Antibody Fv design against a Pantoea acyl carrier protein

The target is an acyl carrier protein from an unclassified Pantoea, with this sequence: MKIINQEIKQIIATVLDTPAAGIEDNHSLVWDLHADSMNLTEIVCHLEGRFDIAIVNREVGADPTVASLSAIVAQRIASKAQDEAVR

The starting Fv, numbered sequentially along each chain, is: VH: EVQLQQSGAEIVRSGASVKLSCAASGFTSTKQNRHWVKQRPEQGLEWIGWIFFAYLVTAYAPKFQGKATMTADTSSNTAYLQLSRLTSEDTAVYFCNGFYKISPDDIKDYWGQGTTLTVSS VL: DVLMTQTPLSLPVSLGDQASISCRSSQSLLSSNGNNYLEWYLQKPGQSPKLLIYKASNRFSGVPDRFSGSGSGTDFTLKISRVEAEDLGVYYCFQLLHRPGTFGGGTKLEIK

All structures and binding effects described here are predicted by computation, and none has been measured.

The first mutant combines heavy-chain N33H with light-chain R99K, and it outperforms the starting design in silico. Heavy-chain Asn33, in CDR-H1, only grazes target Glu84 and Ala85. Histidine rests against both and hydrogen bonds to the backbone of target Ala81, so its ring plausibly fills space that the amide leaves open. In CDR-L3, lysine lies against target Gln82 as arginine does. Nearby, light-chain Glu39 gains a hydrogen bond to the backbone of target Arg87, while heavy-chain Phe52 loses contact with target Glu84 and heavy-chain Lys101 loses its bond to the backbone of target Asp83. The histidine makes the more visible difference, but neither mutation is tested alone. Both are carried forward as the baseline.

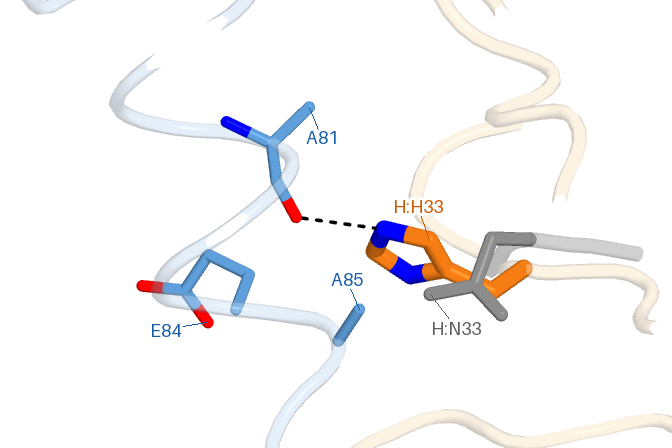
Heavy-chain N33H beside target Ala81, Glu84 and Ala85, with the old side chain in gray, the new one in orange and target residues in blue. Here and below, any dashes link polar atoms that lie close in one sampled model; the discussion ignores those that don't recur across predictions.

Heavy-chain H33Q with heavy-chain A54K underperforms the baseline in silico. Glutamine keeps the hydrogen bond to target Ala81 and the contact with Ala85, but no longer packs against Glu84. Heavy-chain position 54, in CDR-H2, goes from no stable contact to a faint one with target Ile3, a hydrophobic residue with little to offer a lysine. Heavy-chain Trp50 also trades target Ala85 for Ala78. Either mutation could be responsible, but keeping the hydrogen bond is not enough to hold this pair level.

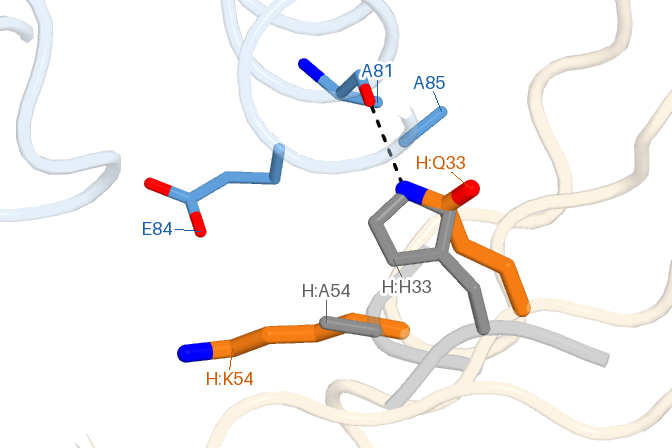
Heavy-chain H33Q and A54K, shown with target Ala81, Glu84 and Ala85.

Pairing heavy-chain F52L with light-chain L96F is computed to be unfavorable. Heavy-chain Phe52, in CDR-H2, covers target Ala81, which the smaller leucine hardly reaches. Light-chain Leu96, in CDR-L3, hydrogen bonds through its backbone to target Gln82 and fits against Ala85 and Val86. Phenylalanine there touches target Gln82 and Ala85 but gives up both the hydrogen bond and Val86, perhaps because the rigid ring shifts the loop against the target helix. Light-chain Glu39 also loses its bond to the target Arg87 backbone.

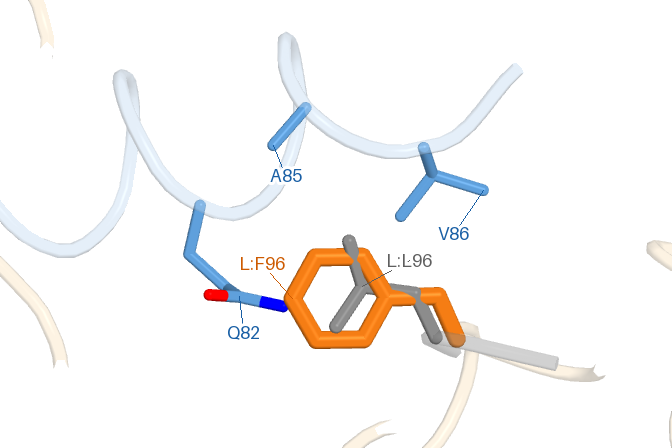
Light-chain L96F with target Gln82, Ala85 and Val86.

Heavy-chain F99E with light-chain L96M leaves predicted binding about where it is. In CDR-H3, Phe99 packs against target Ala85 and Arg87, and glutamate exchanges the Ala85 contact for a salt bridge to Arg87. Meanwhile heavy-chain Asn97 and light-chain Glu39 each lose a hydrogen bond to that arginine, which may offset the new charge pair. The flexible methionine preserves the backbone hydrogen bond to target Gln82, although it leaves Ala85 and Val86. With no net gain, the baseline stays.

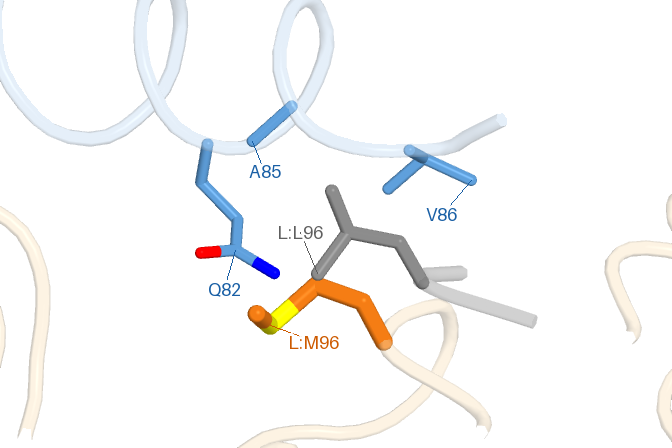
Light-chain L96M with target Gln82, Ala85 and Val86.

The mutant carrying heavy-chain D109Y and light-chain Y37L underperforms by a wide margin in silico. Heavy-chain Asp109, in CDR-H3, forms a salt bridge with target Arg87. Tyrosine still touches and hydrogen bonds to the arginine, but cannot balance its charge. In CDR-L1, replacing Tyr37 with leucine keeps the contact with target Val86 and drops the one with Arg87. An arginine enclosed by an antibody generally benefits from acidic partners, so the lost salt bridge is a likely cost.

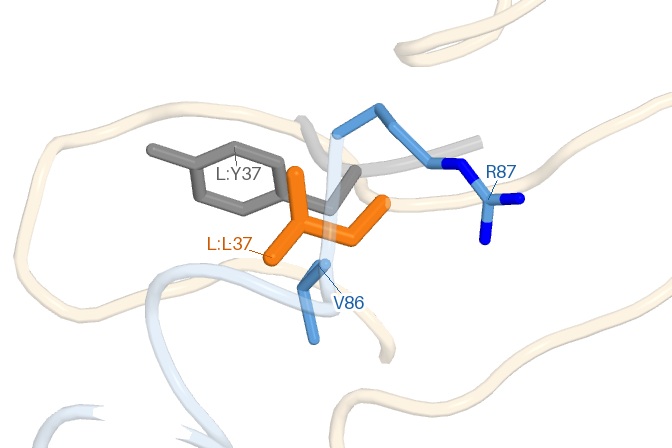
Light-chain Y37L with target Val86 and Arg87.

Light-chain Y37T and Y54T together are computed to be roughly neutral, and are not kept. Threonine at light-chain position 37 holds target Val86 and loses Arg87, as leucine does. At framework position 54 of the same chain, threonine still contacts the arginine, and light-chain Tyr41 gains a hydrogen bond to it. Neither aromatic ring appears essential. This also suggests, without proving it, that D109Y accounts for most of the previous mutant's loss.

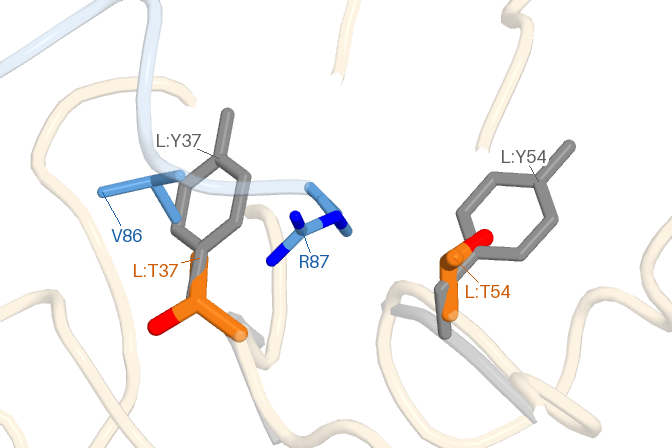
Light-chain Y37T and Y54T with target Val86 and Arg87.

For light-chain Y54Q with light-chain L96F, the computed effect is unfavorable. Glutamine replaces the tyrosine's packing against target Arg87 with a hydrogen bond to its backbone, while light-chain Glu39 loses both its own backbone bond and its salt bridge to that residue. The phenylalanine again forfeits the hydrogen bond to target Gln82 and the contact with Val86. Two parts of the interface are disturbed at once, so the cost cannot be assigned to one.

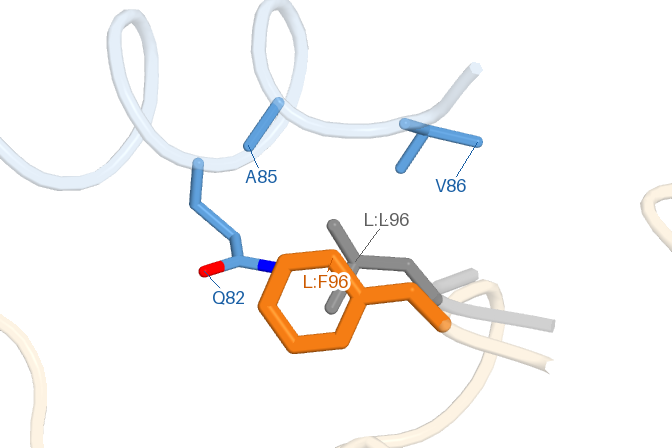
Light-chain L96F shown against target Gln82, Ala85 and Val86.

Heavy-chain F99Y with light-chain L96F also underperforms in silico. Tyrosine reproduces the contacts of heavy-chain Phe99 with target Ala85 and Arg87, and its hydroxyl finds no new partner on the target. Light-chain Phe96 shows the same losses as before, again accompanied by loss of the bond between light-chain Glu39 and the target Arg87 backbone. L96F now fares badly with three different partners, including this conservative one, which makes it the probable liability.

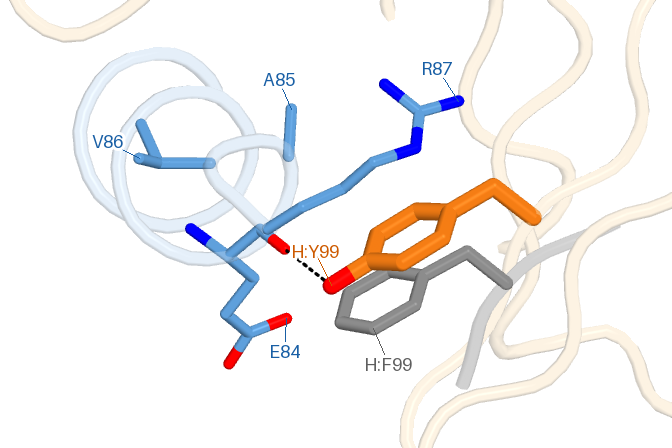
Heavy-chain F99Y with target Glu84, Ala85, Val86 and Arg87.

Combining heavy-chain V57T and K101I is computed to be strongly unfavorable. In the baseline, heavy-chain Val57 in CDR-H2 only brushes target Ile77, whereas heavy-chain Lys101 in CDR-H3 forms a salt bridge with target Glu84. The mutant yields no reliable model of the complex, so its contacts are unknown. Isoleucine cannot pair with a carboxylate, making K101I the more natural suspect than the similarly sized threonine.

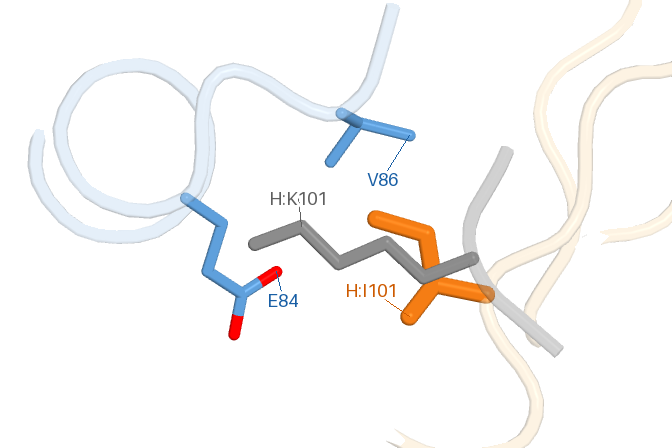
Heavy-chain K101I with target Glu84 and Val86.

Heavy-chain D109E with light-chain L96E heavily underperforms in silico. Here too the binding geometry cannot be placed with confidence. D109E keeps the charge that pairs with target Arg87 but lengthens the side chain, which could misalign the salt bridge. L96E puts a charge where leucine meets the nonpolar target residues Ala85 and Val86. Both explanations rest on the baseline structure alone.

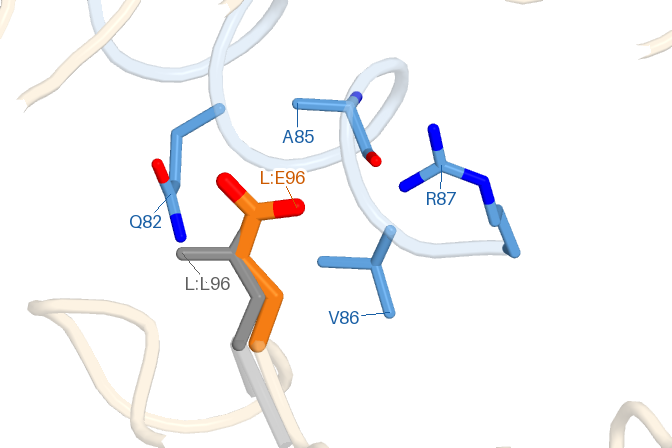
Light-chain L96E laid onto the baseline pose, with target Gln82, Ala85, Val86 and Arg87.

With heavy-chain F52K and light-chain K99S, predicted binding is essentially unchanged, and the baseline stands. The lysine's hydrocarbon stem takes over the ring's contact with target Ala81, and its amine adds a salt bridge to target Glu84. Serine, much shorter than the light-chain lysine it replaces, is left with only marginal contact to target Gln82. A gain and a loss may cancel, or both may be small.

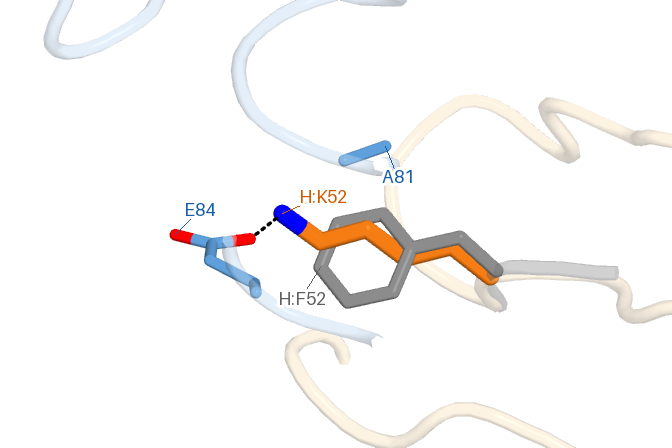
Heavy-chain F52K with target Ala81 and Glu84.

Heavy-chain K101H with light-chain E39W is computed to be highly unfavorable. No trustworthy complex emerges, but the baseline shows what is at stake. Histidine is shorter than lysine and mostly uncharged, making it a poor replacement in the salt bridge to target Glu84. Light-chain Glu39, in CDR-L1, packs against target Arg87, pairs with its charge and hydrogen bonds to its backbone. Tryptophan removes that charge and adds bulk at a crowded site. Either change might suffice.

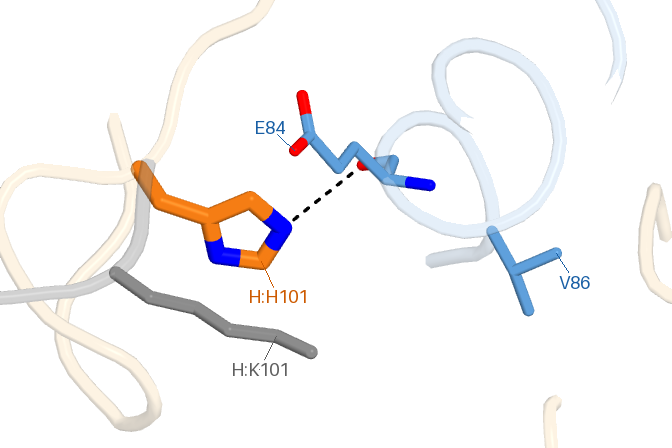
Heavy-chain K101H with target Glu84 and Val86.

Heavy-chain H33V and F99V together perform on a par with the baseline in silico, and are not adopted. Valine at position 33 loses the hydrogen bond to target Ala81 but keeps the packing on Glu84 and Ala85. Valine at position 99 retains only target Arg87. Heavy-chain His35 may compensate, as it now touches target Ala85 and hydrogen bonds to its backbone. Set beside the glutamine mutant, this hints that packing at heavy-chain position 33 matters more than the hydrogen bond, though the partner mutations differ.

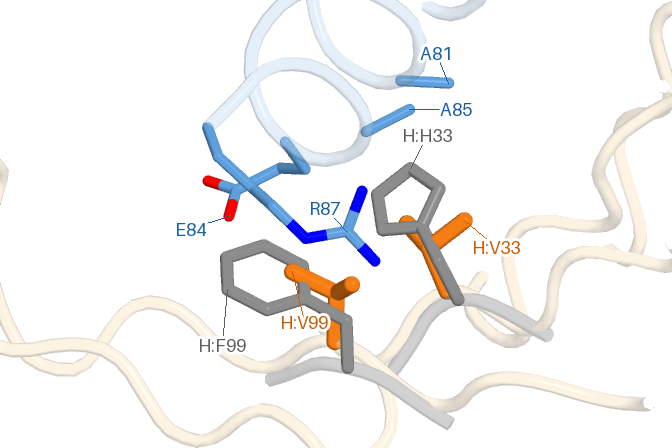
Heavy-chain H33V and F99V with target Ala81, Glu84, Ala85 and Arg87.

Heavy-chain Y55W with heavy-chain F99L outperforms the baseline in silico. Tyr55, in CDR-H2, rests on target Ile4 and Phe51. Tryptophan keeps both and extends to target Ile3, Glu7 and Arg50, a helical surface where hydrophobic side chains and the stems of charged ones suit a broad ring. Leucine preserves the phenylalanine's contacts with target Ala85 and Arg87. Elsewhere, heavy-chain Lys31 gains a salt bridge to target Asp52, and light-chain Tyr41 a hydrogen bond to target Arg87. The wider tryptophan footprint is the likeliest source of the gain, although it is not isolated. Both mutations enter the baseline.

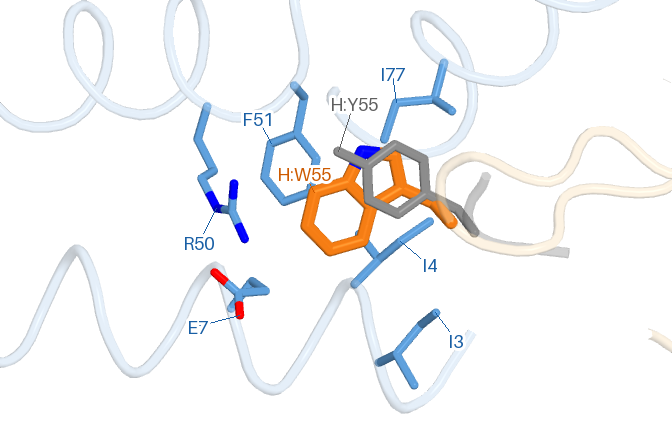
Heavy-chain Y55W with target Ile3, Ile4, Glu7, Arg50, Phe51 and Ile77.

Adding heavy-chain F52Y and D105N makes no appreciable computed difference, so neither is retained. Tyrosine keeps the contact with target Ala81 and adds a hydrogen bond to Glu84, while heavy-chain position 105 in CDR-H3 has no lasting target contact with either side chain. As with F52K, an extra polar link to target Glu84 brings no evident benefit, possibly because it only replaces interactions with water.

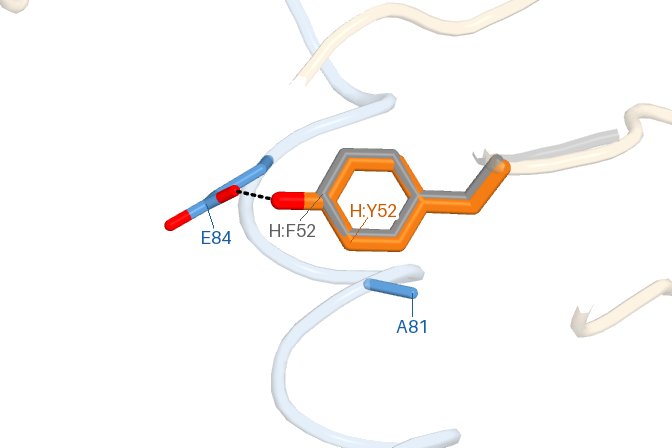
Heavy-chain F52Y with target Ala81 and Glu84.

The best design overall carries heavy-chain N33H, Y55W and F99L with light-chain R99K. It far outperforms the starting design in silico, although confidence in its modelled interface is only moderate. Its sequence is: VH: EVQLQQSGAEIVRSGASVKLSCAASGFTSTKQHRHWVKQRPEQGLEWIGWIFFAWLVTAYAPKFQGKATMTADTSSNTAYLQLSRLTSEDTAVYFCNGLYKISPDDIKDYWGQGTTLTVSS VL: DVLMTQTPLSLPVSLGDQASISCRSSQSLLSSNGNNYLEWYLQKPGQSPKLLIYKASNRFSGVPDRFSGSGSGTDFTLKISRVEAEDLGVYYCFQLLHKPGTFGGGTKLEIK

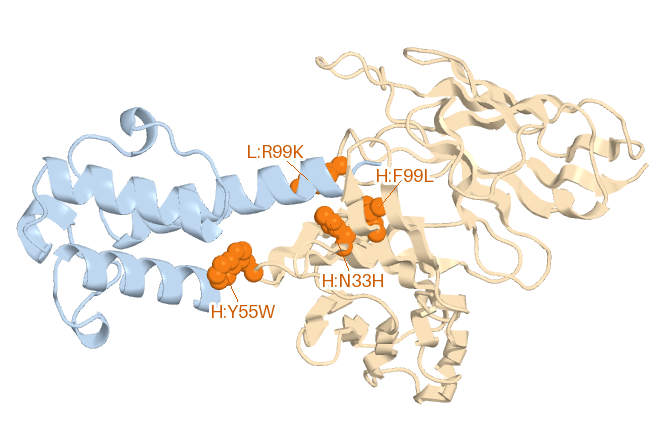
The final complex, with the target in pale blue, the binder in pale orange and side chains that differ from the start as orange spheres.

The predictions favor a binder that encloses the target's C-terminal end, with Arg87 held between heavy-chain Asp109 and light-chain Glu39 and hydrogen bonded by heavy-chain Asn97 and light-chain Tyr41. They also favor lysine at heavy-chain position 101, beside target Glu84 and Val86. Every mutant that alters Asp109, Glu39 or Lys101 of the binder is computed to be much worse, though each includes a second mutation, so these charged residues are best left intact.

Along the target helix from Ala81 to Ala85, the models favor close packing: histidine at heavy-chain position 33, the existing heavy-chain Trp50, and a side chain at heavy-chain position 52 that covers Ala81. Light-chain position 96 suits leucine or methionine, which preserve the backbone hydrogen bond to target Gln82, and phenylalanine or glutamate there is best avoided. Heavy-chain position 99 and light-chain positions 37 and 54 appear to tolerate smaller side chains. Extra polar contacts to target Glu84 or Arg87 bring no predicted gain in these mutants. The more promising choice is a large aromatic at heavy-chain position 55, spread across the target patch around Ile3, Ile4 and Phe51.